# Substitutions in an antibody Fv against an Hpt domain-containing protein

The target was an Hpt domain-containing protein from Sphingomonadales: MVDESGNFDSHLAAAAGQDLGLLAELRACFVDSLTQHVDLLGRARCDANWIMAALRLKGLGATFHSSELIDLAGEAVDGAPGDPVVLRKLGRFRDQFTTSH

The starting Fv had these heavy (HC) and light (LC) variable domains: VH: QVQLQQSGPRLVRPSQTLSLTCAISGDSITKLGNFWSWIRQSPSRGLEWLGRTYYVEQWLNDYAVSVKSRITVNPDTSRNQFTLQLNSVTPEDTALYYCARSVLSLTRGNRLYFDYWGQGTLVTVSS VL: QSALTQPASVSGSPGQSITISCTGTSSTIGKKDWVNWYQQHPDKAPKVLLYEVSKRASGVSSRFSGSKSGNTASLTISGLQAEDQADYHCSSRVGFSTVVFGGGTKLTVL

Folding the sequences together gives this model.
């Protein structure tokens, strides 16, 4: 977790250079996409929709160098559709970006 | 109407890299739900799935454990094709290599069988 | 070592029914309906016959049927014909991320 957050933050900082506005925009884009795809995963009703939503989360993790998201999404891809445990883990992962504490 | 056309060398020396290309016509390599695989066949081991590439928000790969340390499957969107690179080959990599498509339909929930195959390329690894 | 076990060969006479087995584990076959069957004639690429254990692909004769019980899937060919002489392969998945094949079965029609 600590390494995941540090790796993600380092990647964003490198991508934004010294542009603090761009850094804020990249982070917002990640959070918006993460929120959208976690919601899609929780609403999936068939195997195909579950798998595709989980793959979108995995792709997002790869794009932003988030090892934790990649691992959680992989757990969802290979697990049972609707798994409440992986949904809770992904929800907690998302929430760390939308809370100040 | 989908066709997969393979190309690449048929003889590779041990320790070198095996490289094959699969060109796609009648379909798009970036289409959501399309998965592009390499599969090989030998008399001693039968059919063996090696890995795949597919596009969902980002290019993703899945590789068989047996070759994961040596394999790369790369898309080329501008040419609508994908490649196999298998490093550090040995005579045990001698096989008939196929590329193949499988589909996961968001509307029909298909179970990812291989519906189109390339013509096959027999690759011999020998010194 | 194939992840799925098939008999190496099976034979039958025209008009008979034959069954080819494919045995895996609860995770590859028992709990999931991910078994596919392919027919391969000499010097040709494999062609899908069945998917999701028992569903026939487009254009496939109703003489081909599939089932599973426990960790074993079965392909049954009824009314055996000379053109059925071929290799038959089962496949399944280990989760979404990994595809596995059986070792293949050579069917000889006497």

The site was mostly helical, centred on target residues 47–63 and 74–81. Every structure and outcome below was computed, and none was measured in an assay. Numbering is sequential along each chain.

In the starting model, HC Leu32, Phe35, Tyr54, Val56, Leu104 and Leu106 covered a hydrophobic patch formed by target Ala48, Ile51, Met52 and Leu55. HC Glu57 paired with target Arg56, while LC Phe96 and Ser97 reached the region around target Asp78. Each step began from the best design so far, called the parent sequence.

## Step 1: HC Phe35Trp + HC Leu60Asp + LC Phe96Leu

Predicted affinity was far lower with these three substitutions, and they were dropped. HC Phe35 had rested against target Leu55, HC Leu60 against target Gly59, and LC Phe96 against target Ile51, Leu55 and Val77. The variant could not be placed reliably. Resizing two aromatics and adding a charge may have spoiled the nonpolar fit, but their effects were not separated.

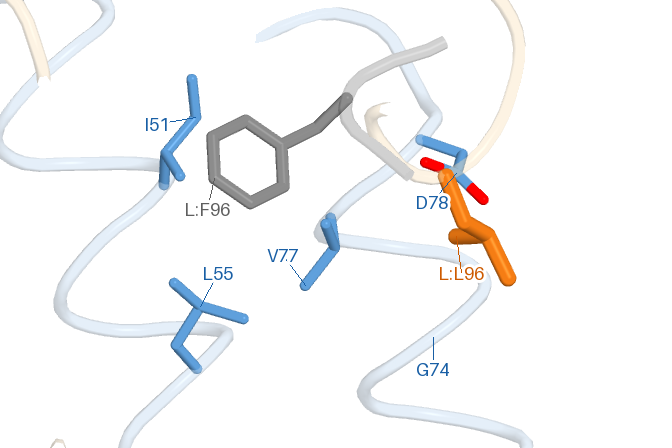
LC Phe96Leu overlaid on the parent pose, with the old side chain gray, the new one orange, and target Ile51, Leu55, Gly74, Val77 and Asp78 blue. Each close-up shows one of several predicted models, with close polar atoms joined by dashes; the text follows the consensus of the predictions, so the two can differ.

## Step 2: HC Asn110Arg

The modelled interface improved with HC Asn110Arg, which entered the parent sequence. Asparagine at this CDR-H3 position had made no lasting contact. Arginine lay against target Ile51 and hydrogen-bonded to the backbone of target Val77 and Gly79. Its length probably helped, offering an aliphatic stem for packing and a guanidinium tip for backbone carbonyls.

The pose also shifted. HC Tyr54 gained a hydrogen bond to target Lys58, HC Leu106 met target Ile51, and LC Trp34 met target Asp78. HC Phe35 and Tyr54 left target Leu55, and HC Val56 left target Arg56.

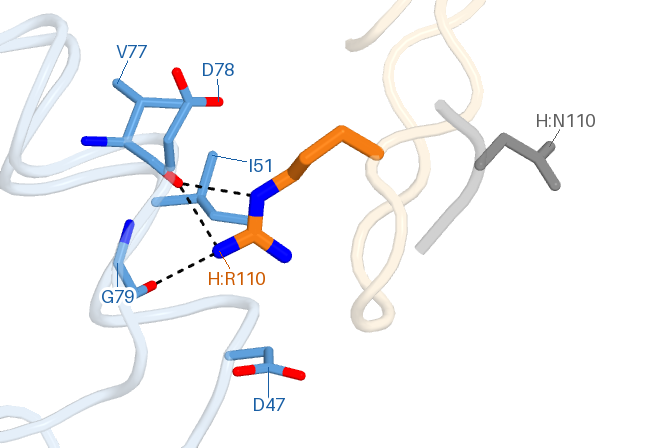
HC Asn110Arg with the old binder overlaid on the new pose, beside target Asp47, Ile51, Val77, Asp78 and Gly79.

## Step 3: HC Leu60His + LC Trp34Lys + LC Phe96Ile

This combination ranked far worse than the parent sequence and was discarded. HC Leu60 had covered target Gly59, LC Trp34 had leaned on target Asp78, and LC Phe96 had nestled among target Leu55, Lys58, Gly74, Val77 and Asp78. No dependable binding mode emerged afterwards. Losing two broad aromatic surfaces was a plausible cause, although the histidine could also have contributed.

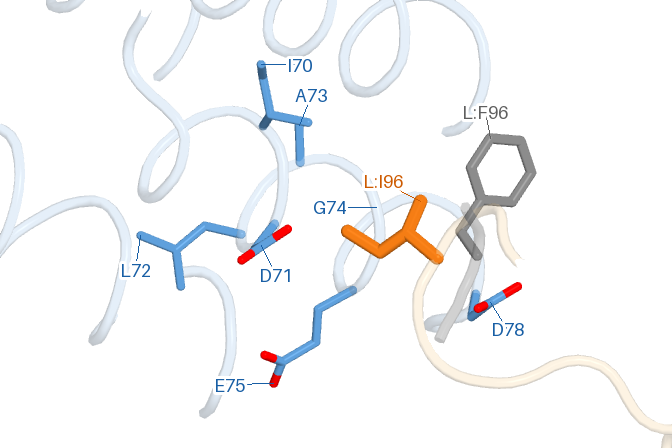
LC Phe96Ile overlaid on the parent pose, near target residues including Asp71, Gly74, Glu75 and Asp78.

## Step 4: HC Leu106Thr + LC Asp33Asn + LC Gly95Asn

Together these left predicted affinity about the same, so none was kept. HC Thr106 retained leucine's contact with target Ile51 and added target Ala48. LC position 33 stayed out of contact, and LC Asn95 only grazed target Asp71 and Asp78, much as glycine had grazed the latter. A salt bridge appeared between HC Arg110 and target Asp47, without a net benefit.

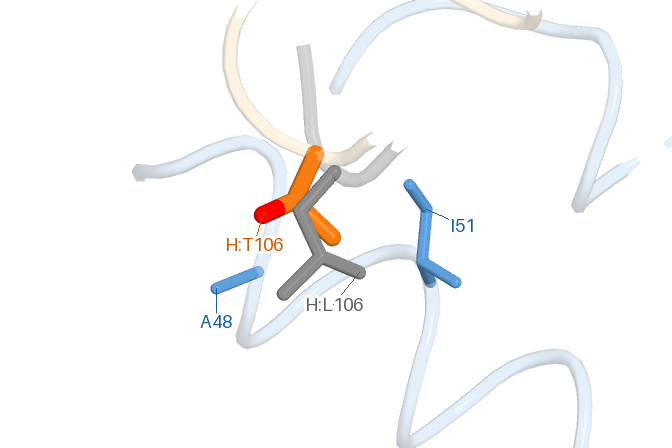
HC Leu106Thr beside target Ala48 and Ile51.

## Step 5: HC Tyr54Gln

HC Tyr54Gln was expected to reduce affinity greatly and was rejected. The tyrosine had hydrogen-bonded to target Lys58, and without it the model found no convincing placement. Glutamine can also accept a hydrogen bond, so the reach and rigidity of the ring probably mattered as well as polarity.

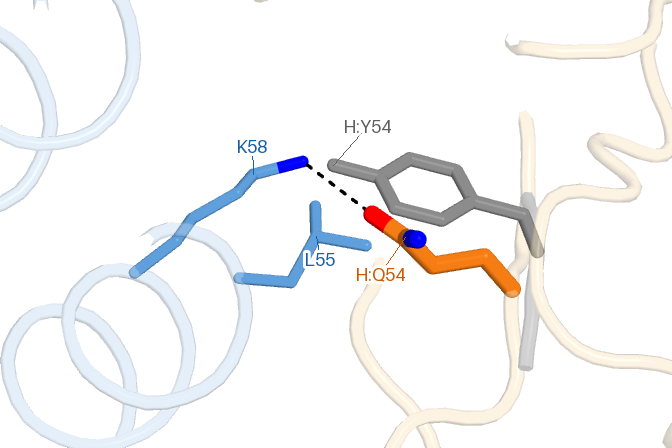
HC Tyr54Gln with target Leu55 and Lys58.

## Step 6: HC Leu106Asp

The modelled interface deteriorated sharply with HC Leu106Asp, so leucine stayed. It had packed against target Ile51, whereas the aspartate variant had no well-defined pose. A carboxylate is costly to strip of water, and a hydrocarbon neighbour would likely have offered little in return.

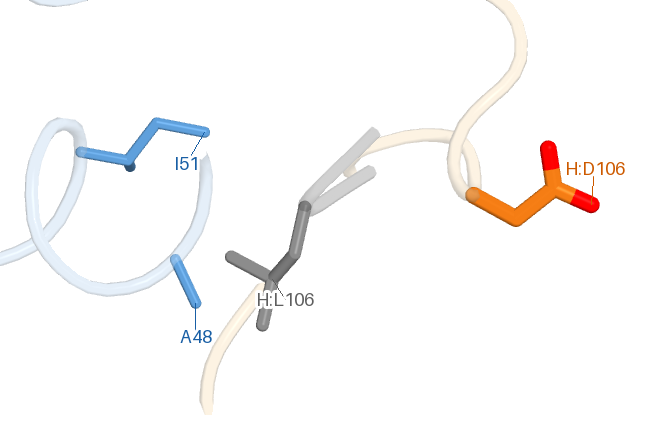
HC Leu106Asp overlaid on the parent pose, next to target Ala48 and Ile51.

## Step 7: HC Glu57Asp

Predicted affinity was higher with HC Glu57Asp, and it was carried forward. Glutamate had both packed against target Arg56 and formed a salt bridge with it, while aspartate kept only the salt bridge. The contacts alone did not explain the gain. One possibility was that the shorter acid gave up less flexibility to make the same ion pair.

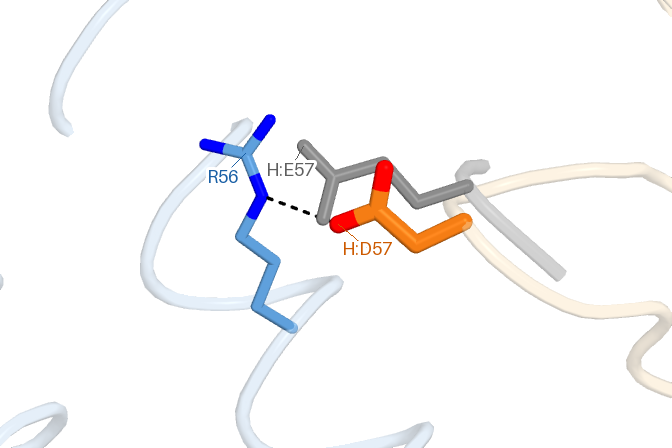
HC Glu57Asp beside target Arg56.

## Step 8: HC Leu106Thr

On its own, HC Leu106Thr ranked worse and was not retained. In this parent sequence, leucine packed against target Ala48 and Ile51, and its backbone hydrogen-bonded to that of Ala48. Threonine merely brushed target Asp47, Ala48 and Ile51. The shorter, branched side chain seemed less able to hold this part of CDR-H3 against the helix.

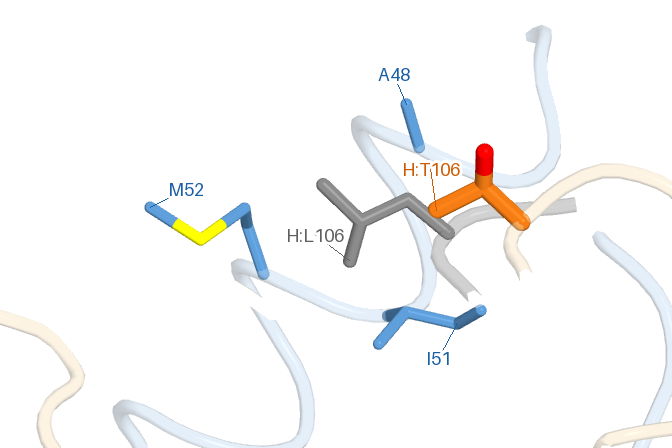
HC Leu106Thr with target Ala48, Ile51 and Met52.

## Step 9: LC Lys55Gln

The ranking was essentially unchanged by LC Lys55Gln, and lysine was kept. Neither residue at this CDR-L2 position engaged the target consistently, which suggested that its charge mattered little to the interface.

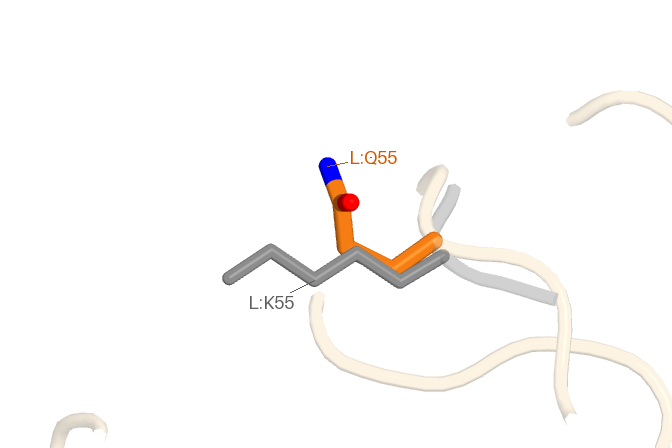
LC Lys55Gln, with no target residue close enough to draw.

## Step 10: LC Arg93His

With LC Arg93His, predicted affinity was much lower, and the parent sequence stood. Arginine had formed a salt bridge with target Asp78, but histidine, shorter and mostly neutral, made no stable contact. LC Trp34 also lost target Asp78. LC Phe96 lost target Lys58 and Gly74, though it gained a backbone hydrogen bond to Asp78. The salt bridge therefore appeared to help position the neighbouring aromatics.

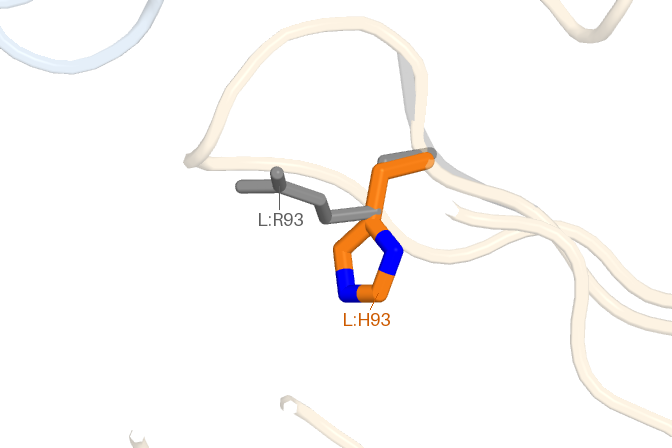
LC Arg93His with the old binder overlaid on the new pose and no target residue near enough to show.

## Step 11: LC Trp34Arg

LC Trp34Arg ranked far worse and was set aside. Arginine still packed against target Asp78, as tryptophan had, and even added a salt bridge, so the contacts did not account for the loss. Perhaps the indole supported the surrounding loops, or a second cation was unfavourable where LC Arg93 already paired with that acid.

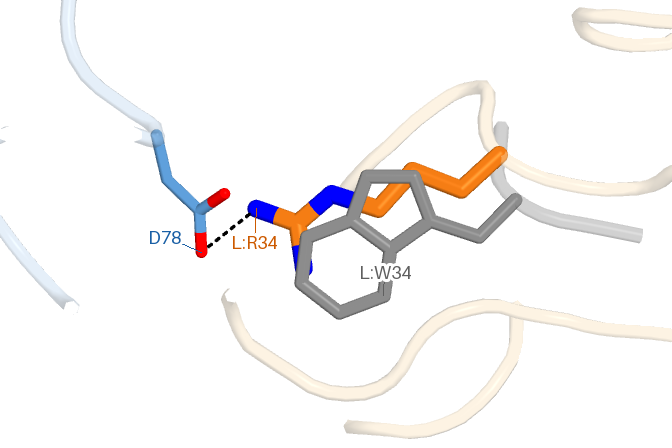
LC Trp34Arg beside target Asp78.

## Step 12: HC Gln58Asn

The HC Gln58Asn substitution was expected to reduce affinity, so glutamine remained. It had lain against target Gly59 and hydrogen-bonded both to that residue's backbone and to target Thr63. Asparagine held none of these contacts, probably because its amide fell one methylene short. The same shortening had helped next door at HC position 57, so the preferred length depended on the position.

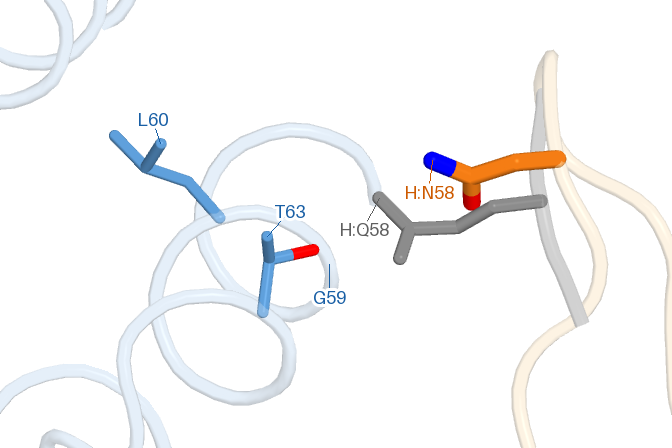
HC Gln58Asn with target Gly59, Leu60 and Thr63.

## Step 13: HC Gly109Pro + LC Val94Glu + LC Gly95Asn

The modelled interface improved, and all three substitutions joined the parent sequence. HC position 109 and LC position 94 had no persistent target contact before or after, and LC position 95 still only skimmed target Asp78.

The contacts changed at neighbouring residues. HC Arg108 gained a salt bridge with target Asp47 and packing with target Ala80, and HC Arg110 settled against Asp47. HC Leu106 lost its backbone hydrogen bond to target Ala48 and its packing with target Ile51. Proline may have stiffened the loop between the two arginines, but no variant separated it from the LC substitutions.

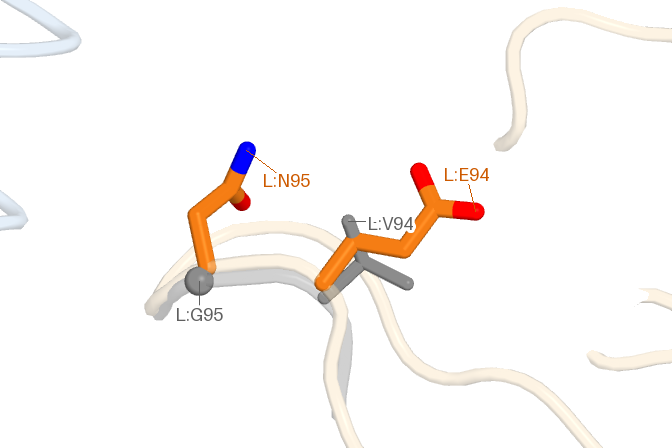
LC Gly95Asn and LC Val94Glu, with no target residue close enough to draw.

## Step 14: HC Leu106Thr

In this background HC Leu106Thr left predicted affinity about level, and leucine was retained. Leucine now touched only target Ala48, whereas threonine touched Ala48 and Ile51. HC Gln58 also gained packing with target Gly59. The substitution probably cost less than in step 8 because leucine had fewer contacts left to lose.

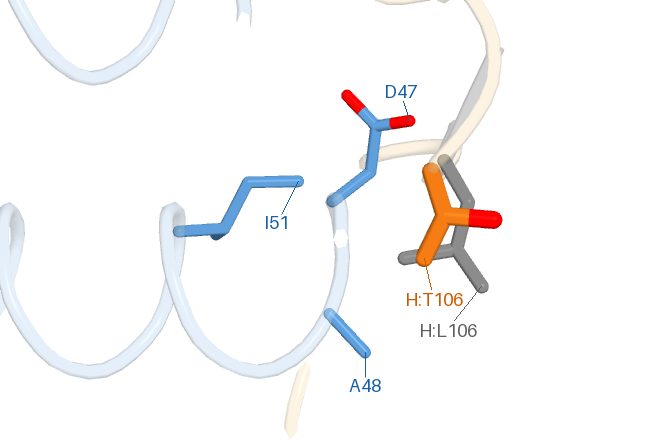
HC Leu106Thr near target Asp47, Ala48 and Ile51.

## Step 15: HC Tyr54Phe + HC Val56Leu + HC Arg110Gly

This set ranked far worse and was rejected. HC Tyr54 had hydrogen-bonded to target Lys58, and HC Val56 had covered target Met52 and Leu55. HC Arg110 had packed against target Asp47, Ile51 and Asp78, with a salt bridge to Asp47 and hydrogen bonds to the target backbone at Val77 and Gly79. The variant gave no trustworthy pose. Removing the arginine side chain and the tyrosine hydroxyl were both plausible causes, and the bulkier leucine could not be excluded.

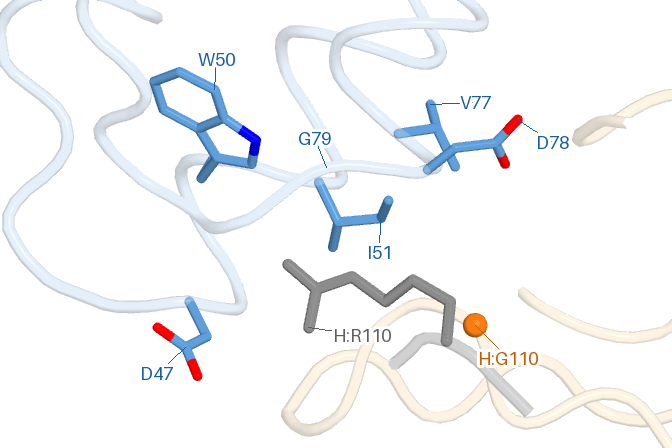
HC Arg110Gly among target Asp47, Trp50, Ile51, Val77, Asp78 and Gly79.

## Step 16: HC Ser102Ala + HC Ser105Gly + HC Arg110Asn

Predicted affinity was lower with these substitutions, and the parent sequence was kept. HC position 102 remained out of contact, and HC position 105 still only brushed target Ile51. HC Asn110 kept none of arginine's interactions, making it the likeliest cause in light of step 2. HC Arg108 may have partly compensated by packing against target Asp47 and hydrogen-bonding to the backbone of target Gly79, although it left target Ala80. HC Gln58 gained packing with target Gly59, while HC Val56 lost target Met52.

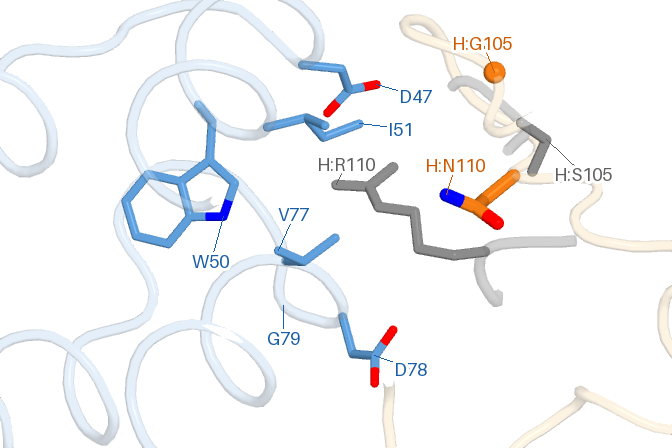
HC Arg110Asn and HC Ser105Gly with target Asp47, Trp50, Ile51, Val77, Asp78 and Gly79.

## The final design

The best design overall came from step 13: VH: QVQLQQSGPRLVRPSQTLSLTCAISGDSITKLGNFWSWIRQSPSRGLEWLGRTYYVDQWLNDYAVSVKSRITVNPDTSRNQFTLQLNSVTPEDTALYYCARSVLSLTRPRRLYFDYWGQGTLVTVSS VL: QSALTQPASVSGSPGQSITISCTGTSSTIGKKDWVNWYQQHPDKAPKVLLYEVSKRASGVSSRFSGSKSGNTASLTISGLQAEDQADYHCSSRENFSTVVFGGGTKLTVL

It carried HC Glu57Asp + HC Gly109Pro + HC Asn110Arg + LC Val94Glu + LC Gly95Asn. It ranked far better than the starting Fv, and its interface was predicted with confidence.

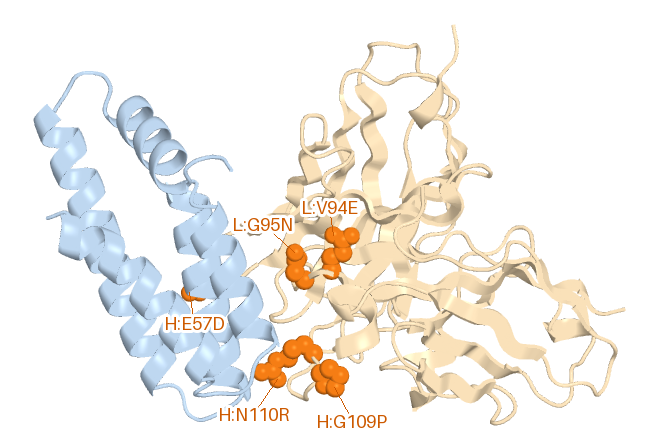
The final complex, with the target pale blue, the binder pale orange and the side chains that differ from the start as orange spheres.

## What the predictions favored

The predictions favored a nonpolar centre bordered by well-placed charges. HC Leu32, Val56, Leu60 and Leu106 covered target Ala48, Met52, Leu55 and Gly59, while LC Phe96 spanned from target Leu55 to Val77. Arginine was preferred at HC 110, where it reached target Asp47, Ile51 and the backbone of Val77 and Gly79, with HC Arg108 sharing Asp47. Target Asp78 was best served by arginine at LC 93 and tryptophan at LC 34.

In and beside CDR-H2, the models favored aspartate at HC 57 for target Arg56, the longer amide of glutamine at HC 58, and tyrosine at HC 54 for target Lys58, which also paired with HC Asp62.

They disfavored an acid at HC 106, arginine at LC 34, and the shorter replacements tried at HC 54, HC 58, HC 110 and LC 93. Aliphatic replacements for LC Phe96 appeared only in combinations that ranked far worse, so keeping the ring was the cautious choice. Threonine at HC 106 was tolerated in some backgrounds but never improved the ranking, and an extra salt bridge did not by itself ensure higher predicted affinity.